Researcher: The target is phosphoglycolate phosphatase from Methanococcoides burtonii: MVLKAIVIDIDGTITNPDRSLDLDVAKRFRELNVPVILSTGNPLCYVHAAAKLIGISGIVIAENGGVISTGFDSPSIIADGKEECEKAYELLSQYHDLVKLDDAYRKTEVVLNRDVAVEDLRSTLSENGIDIEIIDTGYAIHIKSTAMNKGTGLLKVAELMGLEPTDYLAIGDSCNDAEMMQVAGFGIAVANADSDAIKAARHITKASFGKGALEAIEYALSNGLL

The starting minibinder is: GKKIEVKEFIDLGPGKKPDKENMKKLFVIQIDDPDEGKKQNLVIEFDYDEDEDYLEEVIEKLRELIEEEGLDEELYEEIKEEIIEYFNQ

Co-folded model of the target and the binder:
């Protein structure tokens, strides 16, 4: 089965430890004969800027699946759930010192500095009967609805592109990439991946970060997957 | 036939920065059974310790993992042999 598109994580996958874009993987994206879809916890404006600068598809998965773009300068599909996230944030703020990040740009999540341990936030939510997801990406803490993730985002992207989720090569490094890998036709974890991403992957690269992402692409090409 | 491969990775933890308190050592046992068309990754993790000899602890956790996954004693012994070979290279 030849895969027809790539869906790929940004932070920790096409970026290096200093969070800069790996230029070799970026160049490689533009050489491929299949679309490359960025999938991220970042806001839409960030991922669209990245996609334009790299020169790849404007169809993207933003906010961990909460925002799906249909293309540059096109309407977005925005999931419900921001109000739930704000209520959770207001409750948590009564017990913890919290700092929001990029809030003007977040349509479906509330995103926080990593100033408080996730387990303390989850305990407070549990004690107050609040059912919402807390994700520590290592870059930020995300409060988000349990209804969406990068996997549900891929389902919507596939529909928009007239493809099946199994037509995609998925590449990532972290637990929030696992659902995307599970629904994709083939999942690859980079060497710096956590155990959840590794468990979901069919292949694990030897190289980390951007070099790992590049290796994943070359592996797929040399094995007839693309 | 069935192929068993042991690989070693470092999970830097959230933020992907080297930080001893967040770093994990991962031992990944890949079981590739072409007769069933099935591939499985078993993951054994520890807090990172650069001076640690993990062999004994990996084998101990392998026993627990085999029981959790419902895998038989024959597979345990096959994996154990591959782990010992891995640490001897």
């Amino acid at each position: 089965m030849v895969l027809k598109a790539i869906v790929i994580d940004i932070d920790g996958t096409i970026t290096n430890p200093d969070r800069s874009l790996d230029l070799d993987v970026a160049k490689r994206f533009r050489e491929l004969n299949v679309p490359v879809i960025l999938s991220t916890g970042n806001p839409l404006c960030y991922v669209h800027a990245a996609a334009k600068l790299i020169g790849i598809s404007g169809i993207v998965i933003a906010e961990n699946g909460g925002v799906i773009s249909t293309g540059f300068d096109s309407p977005s599909i925005i999931a419900d759930g921001k109000e739930e996230c704000e209520k959770a944030y207001e409750l948590l703020s009564q017990y913890h010192d919290l700092v929001k990040l990029d809030d003007a740009y977040r349509k479906t999540e509330v995103v926080l500095n990593r100033d408080v341990a996730v387990e303390d936030l989850r305990s407070t939510l549990s004690e107050n009967g609040i059912d919402i997801e807390i994700i520590d990406t290592g870059y930020a803490i995300h409060i988000k609805s349990t209804a969406m993730n990068k996997g549900t985002g891929l389902l919507k992207v596939a529909e928009l592109m007239g493809l099946e989720p199994t037509d995609y090569l998925a590449i990532g490094d972290s637990c929030n990439d696992a659902e995307m890998m599970q629904v994709a036709g083939f999942g690859i974890a980079v060497a710096n991946a956590d155990s959840d991403a590794i468990k979901a992957a069919r292949h694990i690269t030897k190289a980390s970060f951007g070099k790992g992402a590049l290796e994943a692409i070359e592996y797929a090409l040399s094995n007839g997957l693309l | 036939g069935k192929k068993i491969e042991v690989k070693e990775f470092i999970d830097l933890g959230p933020g992907k920065k080297p930080d001893k308190e967040n770093m994990k050592k991962l031992f990944v046992i890949q079981i590739d059974d072409p007769d069933e068309g099935k591939k499985q990754n078993l993951v054994i993790e520890f807090d990172y310790d650069e001076d640690e000899d993990y062999l004994e602890e990996v084998i101990e956790k392998l026993r627990e993992l085999i029981e959790e996954e419902g895998l038989d004693e024959e597979l345990y012994e096959e994996i154990k042999e591959e782990i010992i070979e891995y640490f001897n290279q």

Modeller: All structures and changes in binding here are predictions, not measurements.

Researcher: The first candidate changes binder asparagine 41 to leucine. On strand 3, Asn41 hydrogen-bonds to the target backbone at Ile198 and Ala201. Does it lose or gain affinity?

Modeller: It gains slightly in predicted affinity and becomes the parent, the design on which further replacements are made. Leu41 lies against target Ile198, Ala201, Arg202, His203 and Ile204, and binder Lys39 now meets target Phe186. Broader nonpolar packing probably outweighs the lost hydrogen bonds.

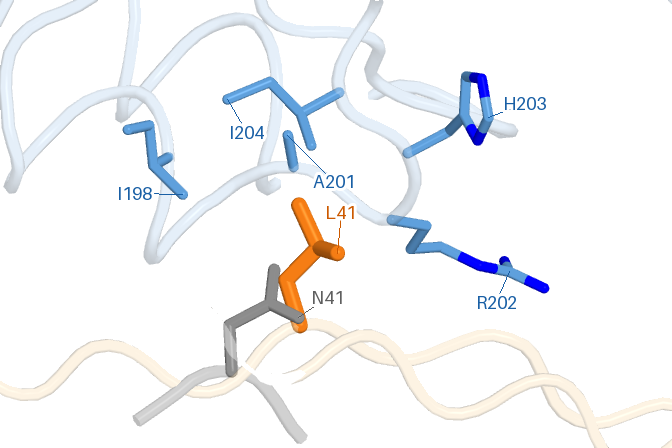
Asparagine 41 to leucine, with the old side chain gray, the new one orange, and target Ile198 and Ala201 through Ile204 blue. The close-ups each come from a single predicted structure, whose polar contacts are dashed; the description keeps to bonds found in a majority of the models.

Researcher: Binder Phe87, in helix 2, has no lasting target contact. Does phenylalanine 87 to leucine raise, lower or preserve binding?

Modeller: It preserves predicted binding, and the parent stays. Leucine doesn't engage the target either, which likely explains the indifference.

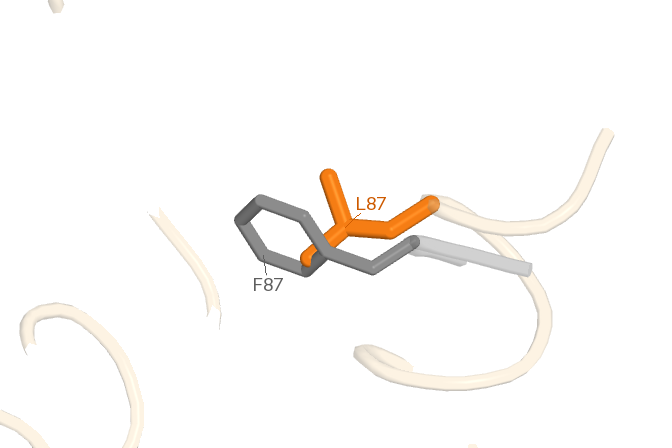
Phenylalanine 87 to leucine, with no target residue near enough to draw.

Researcher: On binder strand 1, Phe9 rests against target Ala191 and Ile204. Is it true, as my colleague thinks, that phenylalanine 9 to tryptophan weakens binding?

Modeller: No, computed binding is comparable, so Phe9 stays. Tryptophan keeps those contacts, reaches target Ile198 and hydrogen-bonds to the Ala191 backbone. Binder Val28 loses Ile198, however, so the larger ring may partly just redistribute the packing.

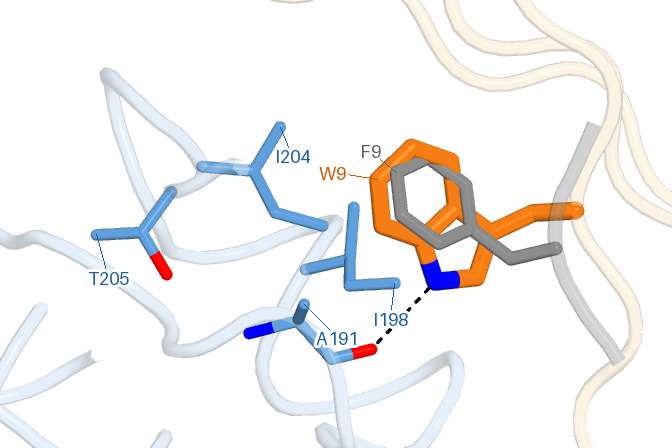
Phenylalanine 9 to tryptophan beside target Ala191, Ile198, Ile204 and Thr205.

Researcher: Next come glycine 15 to glutamate, valine 28 to methionine, glutamine 30 to leucine and leucine 41 to tyrosine. The binder's loop residue Gly15 grazes target Arg114 and Gly138. On its strand 2, Val28 meets target Ile198 and Gln30 brushes target His203 and Ile204, while Leu41 covers its patch. Is this a poorer binder than the parent?

Modeller: Yes, it is predicted to be far poorer and is dropped. No reliable binding arrangement emerges. Larger side chains may crowd the interface, but no single replacement can be blamed.

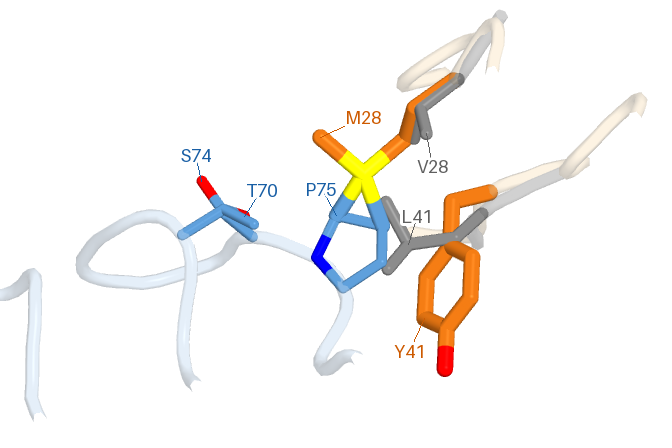
Leucine 41 to tyrosine and valine 28 to methionine near target Thr70, Ser74 and Pro75, with the parent overlaid on the new pose.

Researcher: Binder Gln40, on strand 3, only skims target Arg202. Does glutamine 40 to methionine cost affinity?

Modeller: No, predicted affinity rises slightly, making this the parent. Met40 also only skims Arg202. Binder Gln30 gains a hydrogen bond to target His203, but that also appears with Trp9 without benefit, so the contacts don't clearly explain the gain.

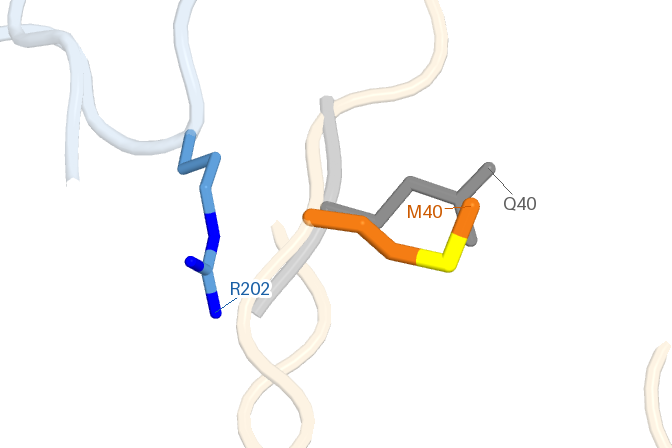
Glutamine 40 to methionine beside target Arg202.

Researcher: Consider phenylalanine 9 to threonine, lysine 16 to asparagine, glutamine 30 to threonine and lysine 39 to glutamine. Phe9 and Gln30 make the contacts described, and binder Lys16 bonds to the backbone of target Asn192. Binder Lys39 lies on target Phe186 and hydrogen-bonds to Tyr219 and, through its backbone, Arg202. How does this look for binding?

Modeller: Poor: modelled binding deteriorates, and the parent stays. Thr9 bonds to the target's Ala191 backbone but lacks the ring's packing, and Thr30 loses target His203. Asn16 meets target Phe209, while Gln39 bonds to target Arg202, His203 and Tyr219. The new polar contacts may not repay the lost packing, though the effects can't be separated.

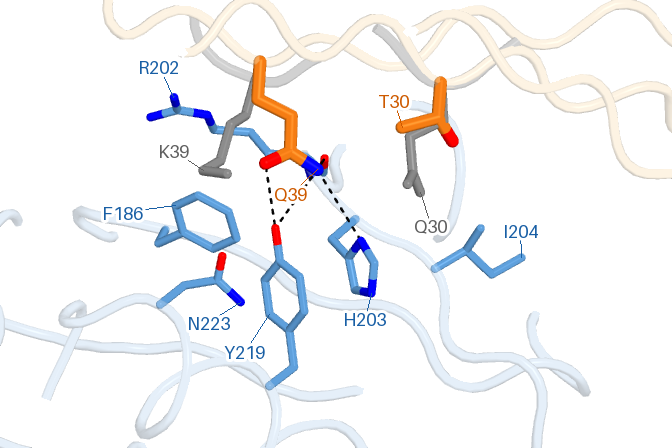
Lysine 39 to glutamine and glutamine 30 to threonine near target Phe186, Arg202, His203 and Tyr219.

Researcher: Binder Leu41 now covers target Ala201 through Ile204. Does leucine 41 to lysine lose or gain affinity?

Modeller: It loses heavily in the prediction, with no dependable pose, so leucine stays. Burying a charge on a patch with no acidic partner is probably costly.

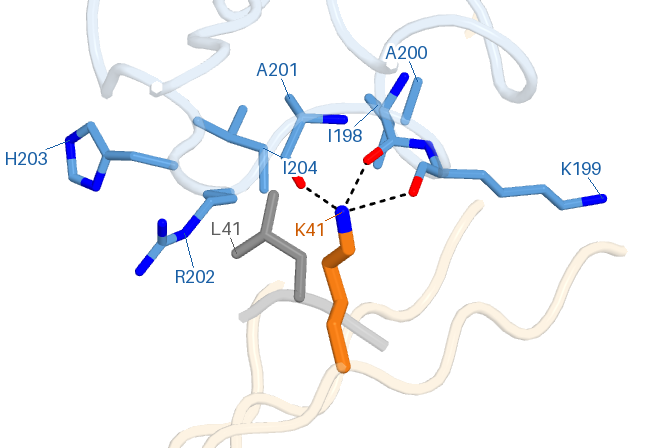
Leucine 41 to lysine beside target Ile198 through Ile204.

Researcher: Binder Phe9 still sits on target Ala191 and Ile204. Tell me whether phenylalanine 9 to isoleucine raises, lowers or preserves binding.

Modeller: It preserves computed binding, and the parent is unchanged. Isoleucine scarcely reaches either residue, while binder Pro14 gains contact with target Asp136 and Gly138. The ring seems dispensable, perhaps because other contacts compensate.

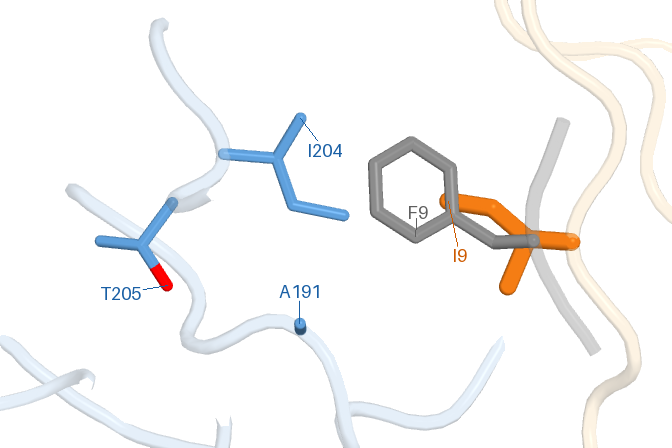
Phenylalanine 9 to isoleucine beside target Ala191, Ile204 and Thr205.

Researcher: Binder Val43, on strand 3, nestles against target Ile198 and Lys199. My colleague expects valine 43 to tryptophan to weaken binding. Do the predictions agree?

Modeller: Yes, predicted binding is far weaker, and valine stays. The candidate has no convincing placement, possibly because the bulky indole cannot fit against that target helix.

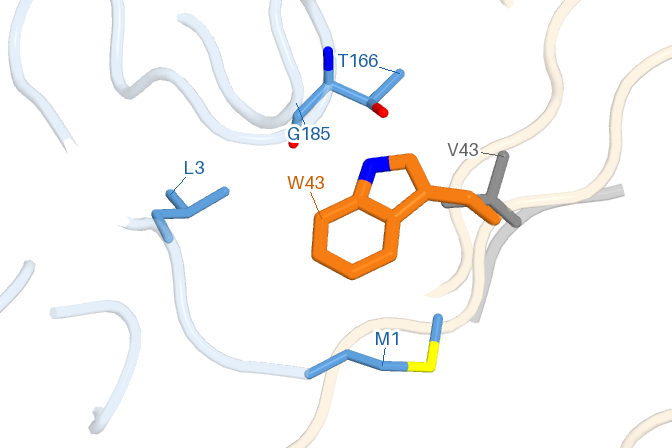
Valine 43 to tryptophan near target Met1, Leu3, Thr166 and Gly185, with the parent overlaid on the new pose.

Researcher: Take glycine 15 to leucine, valine 28 to leucine, glutamine 30 to threonine and lysine 39 to tyrosine. The old residues' target neighbours include Arg114, Ile198, His203 and Phe186, respectively. Is this candidate a poorer binder?

Modeller: Yes, far poorer by prediction, and it is set aside. Without a trustworthy pose, the contacts can't say which replacement matters.

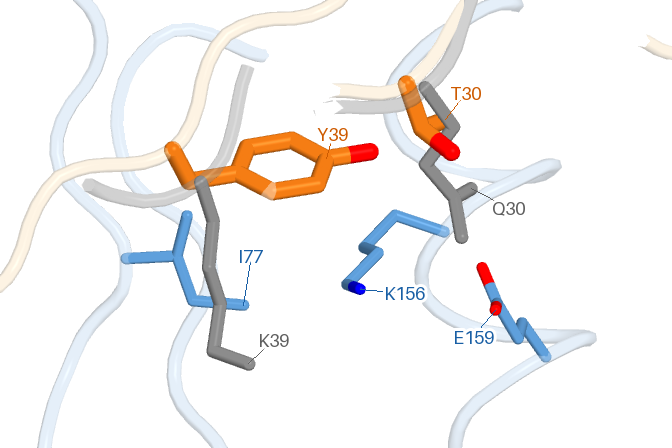
Lysine 39 to tyrosine and glutamine 30 to threonine near target Ile77, Lys156 and Glu159, with the parent overlaid on the new pose.

Researcher: Binder Gln30 hydrogen-bonds to target His203. Does glutamine 30 to tyrosine alone lose affinity?

Modeller: Yes, predicted affinity drops sharply, so glutamine stays. The binding arrangement becomes uncertain. A rigid aromatic ring may not fit where the slimmer amide does.

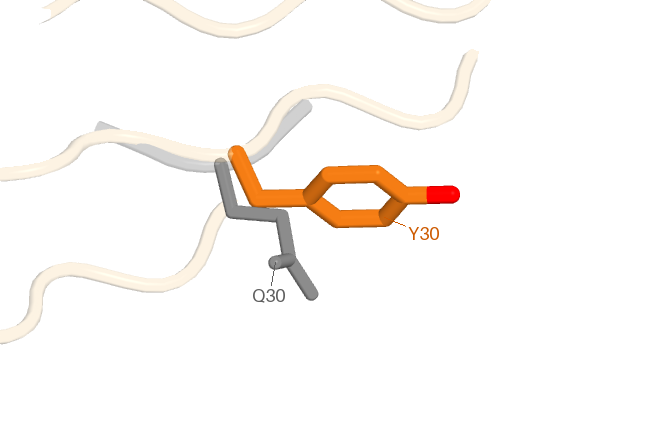
Glutamine 30 to tyrosine, with the parent overlaid on the new pose and no target residue close enough to draw.

Researcher: How do proline 14 to glutamate, glutamine 30 to isoleucine, lysine 39 to glutamine and leucine 41 to phenylalanine look together? Binder Pro14 lightly touches target Arg114 and Asp136, and the others engage the target around Arg202 and His203.

Modeller: Very poor: computed binding deteriorates greatly, and the parent stands. No credible pose remains. Crowding at position 41 or losing the amide at 30 could contribute, but neither is isolated.

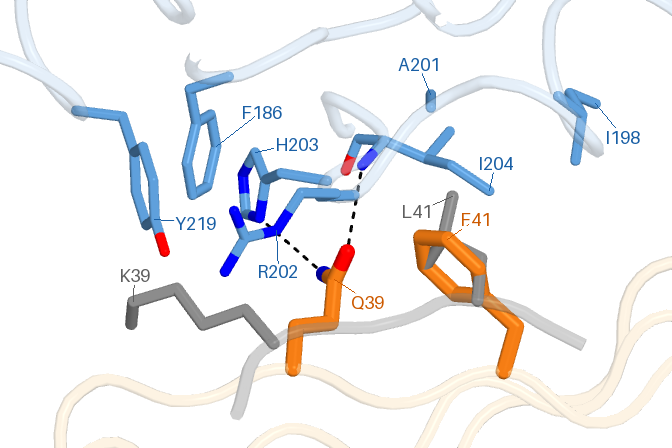
Leucine 41 to phenylalanine and lysine 39 to glutamine near target Phe186, Ile198, Arg202, His203 and Tyr219.

Researcher: Another candidate combines phenylalanine 9 to tryptophan, aspartate 11 to histidine, glycine 15 to tryptophan and valine 43 to tryptophan. Binder Asp11 touches target Asp194 and bonds to the Ser195 backbone; the others lie by target Ile204, Arg114 and Lys199, respectively. Is affinity lost or gained?

Modeller: Much predicted affinity is lost, along with any reliable pose, so nothing carries forward. Trp43 is damaging alone and could be enough to explain this.

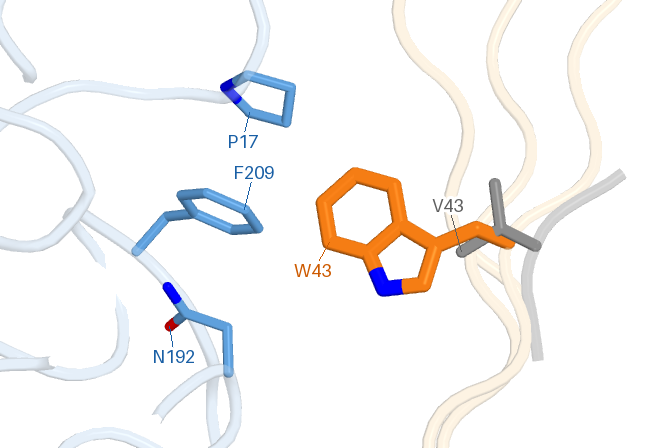
Valine 43 to tryptophan near target Pro17, Asn192 and Phe209, with the parent overlaid on the new pose.

Researcher: Does valine 43 to tyrosine, at the contact with target Ile198 and Lys199, raise, lower or preserve binding?

Modeller: It greatly lowers expected binding, and valine stays. As with tryptophan, the binder can't be placed with confidence, suggesting too little room for a large ring.

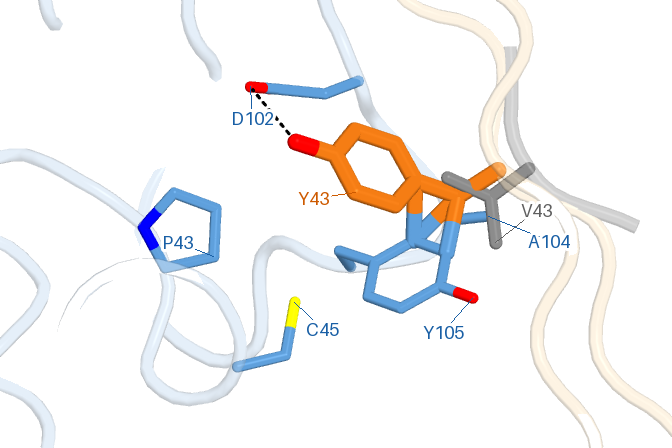
Valine 43 to tyrosine near target Pro43, Cys45, Asp102 and Tyr105, with the parent overlaid on the new pose.

Researcher: Binder Gly15 hardly reaches target Arg114 and Gly138. Does glycine 15 to glutamine weaken binding, as my colleague suspects?

Modeller: Yes, predicted binding is far weaker, with no settled pose, and glycine is kept. Its faint contacts don't explain this. The loop may need backbone angles that glycine allows, or lack space for a side chain.

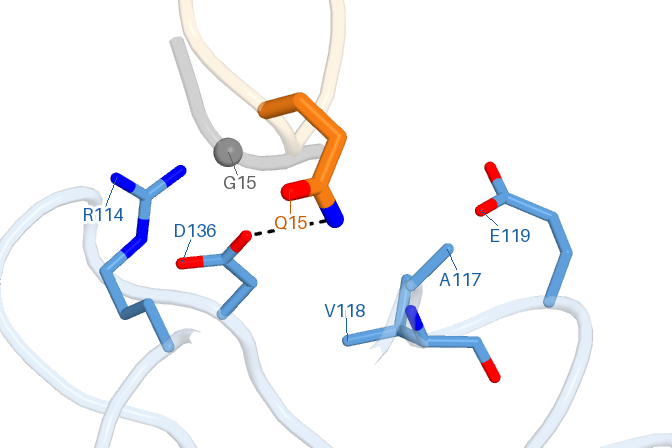
Glycine 15 to glutamine near target Arg114, Glu119 and Asp136, with the parent overlaid on the new pose.

Researcher: Lysine 39 to glutamate reverses a binder charge that contacts target Phe186, Arg202 and Tyr219. Is this a poorer binder than the parent?

Modeller: No, it is modelled as equivalent, and the parent stays. Glu39 keeps the Phe186 packing and backbone bond, trading the Tyr219 hydrogen bond for a salt bridge with target Arg202. The sign of the charge seems to matter little here.

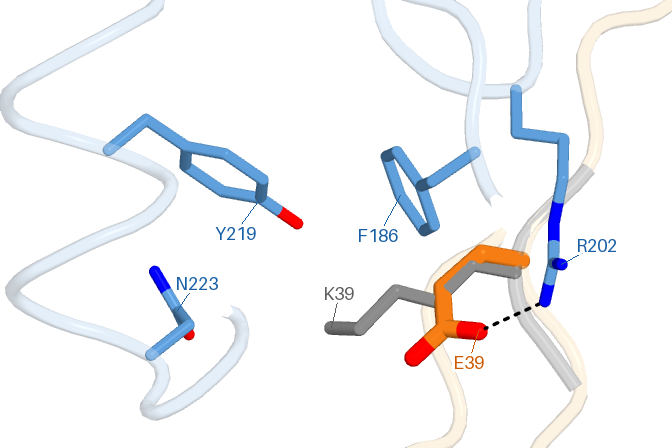
Lysine 39 to glutamate beside target Phe186, Arg202, Tyr219 and Asn223.

Researcher: Leucine 41 to asparagine restores the starting residue where leucine covers target Ala201 through Ile204. Does it lose affinity?

Modeller: Yes, computed affinity is lost, so leucine remains. Asn41 regains its bonds to the target backbone at Ile198 and Ala201, but the binder shifts and its Gln30 releases target His203. This again suggests that nonpolar packing suits the patch better.

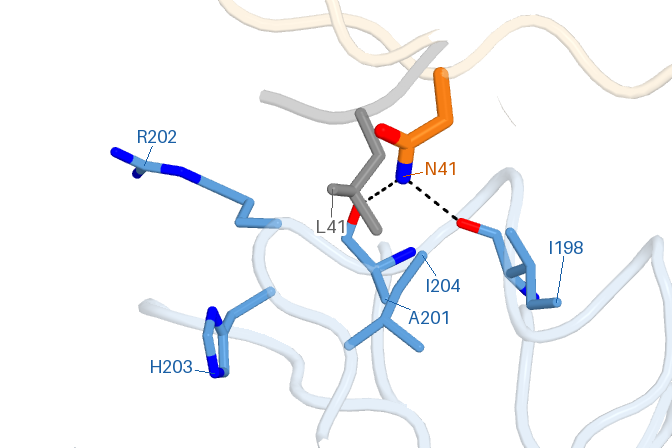
Leucine 41 to asparagine beside target Ile198 and Ala201 through Ile204.

Researcher: Now take lysine 7 to arginine, glutamine 30 to asparagine, lysine 39 to phenylalanine and leucine 65 to lysine. In the binder, Lys7 on strand 1 grazes target Ile204, Gln30 bonds to target His203, Lys39 meets target Phe186, Arg202 and Tyr219, and Leu65 in helix 1 has no persistent contact. How does binding look?

Modeller: Promising: predicted binding improves greatly, and this becomes the parent. Phe39 keeps the backbone bond to target Arg202 and settles among Phe186, Tyr219, Asn223 and Leu225. Arg7 bonds to the target's Thr205 backbone, and binder Glu5 pairs with target Lys206. Asn30 makes only glancing contact, and Lys65 nothing steady. Filling a largely hydrophobic pocket plausibly helps, but the replacements come together, so credit is uncertain.

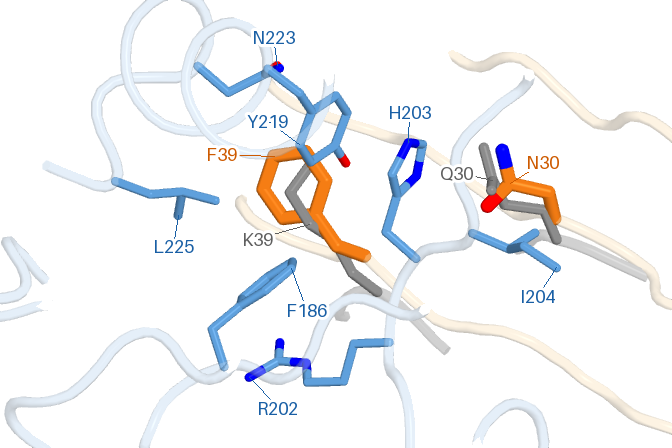
Lysine 39 to phenylalanine and glutamine 30 to asparagine near target Phe186, His203, Tyr219, Asn223 and Leu225.

Researcher: In that pocket by target Phe186 and Tyr219, does phenylalanine 39 to valine lose or gain affinity?

Modeller: It loses a great deal in the prediction, so phenylalanine stays. Valine retains target Phe186 and the backbone bond to Arg202 but misses Tyr219, Asn223 and Leu225, and binder Asp32 also loses target Tyr219. The ring's reach appears important in this parent, beyond simply being nonpolar.

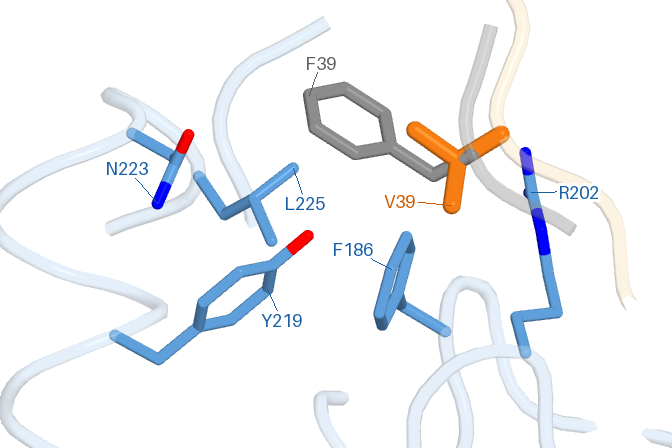
Phenylalanine 39 to valine beside target Phe186, Arg202, Tyr219, Asn223 and Leu225.

Researcher: Which design is best overall?

Modeller: The current parent, carrying Arg7, Asn30, Phe39, Met40, Leu41 and Lys65. It is predicted to bind far better than the start, with moderate confidence in its interface.

Its sequence is: GKKIEVREFIDLGPGKKPDKENMKKLFVINIDDPDEGKFMLLVIEFDYDEDEDYLEEVIEKLREKIEEEGLDEELYEEIKEEIIEYFNQ

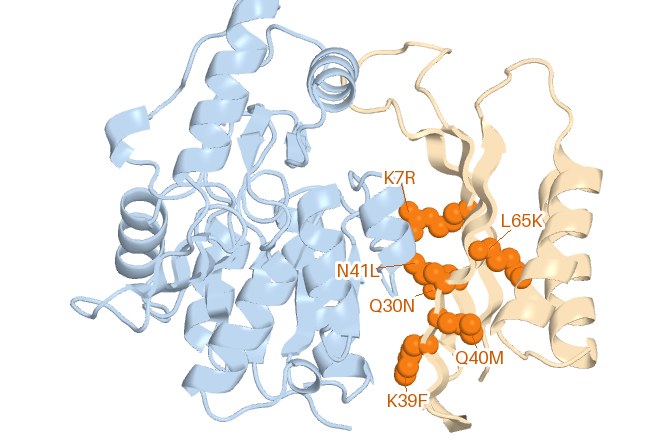
The final complex, with the target pale blue, the binder pale orange and side chains that differ from the start as orange spheres.

Researcher: What does this target want from a binder?

Modeller: The predictions favor nonpolar side chains of graded size along binder strand 3: phenylalanine at 39 reaching target Phe186, Tyr219 and Leu225, leucine at 41 over target Ala201 through Ile204, and a compact valine at 43 against target Lys199. Methionine at 40 helps slightly, for unclear reasons. Binder Phe9 and Val28 cover target Ile198, and position 9 also accepts tryptophan or isoleucine.

Polar contacts surround this core, though their individual worth is untested: binder Glu5 and Glu45 pair with target Lys206 and Lys199, while binder Arg7, Asp11 and Asp32 hydrogen-bond to target Thr205, Ser195 and Tyr219, respectively. The predictions favor keeping glycine at binder position 15, and avoiding tyrosine at 30, valine at 39, lysine or asparagine at 41, and large aromatic rings at 43.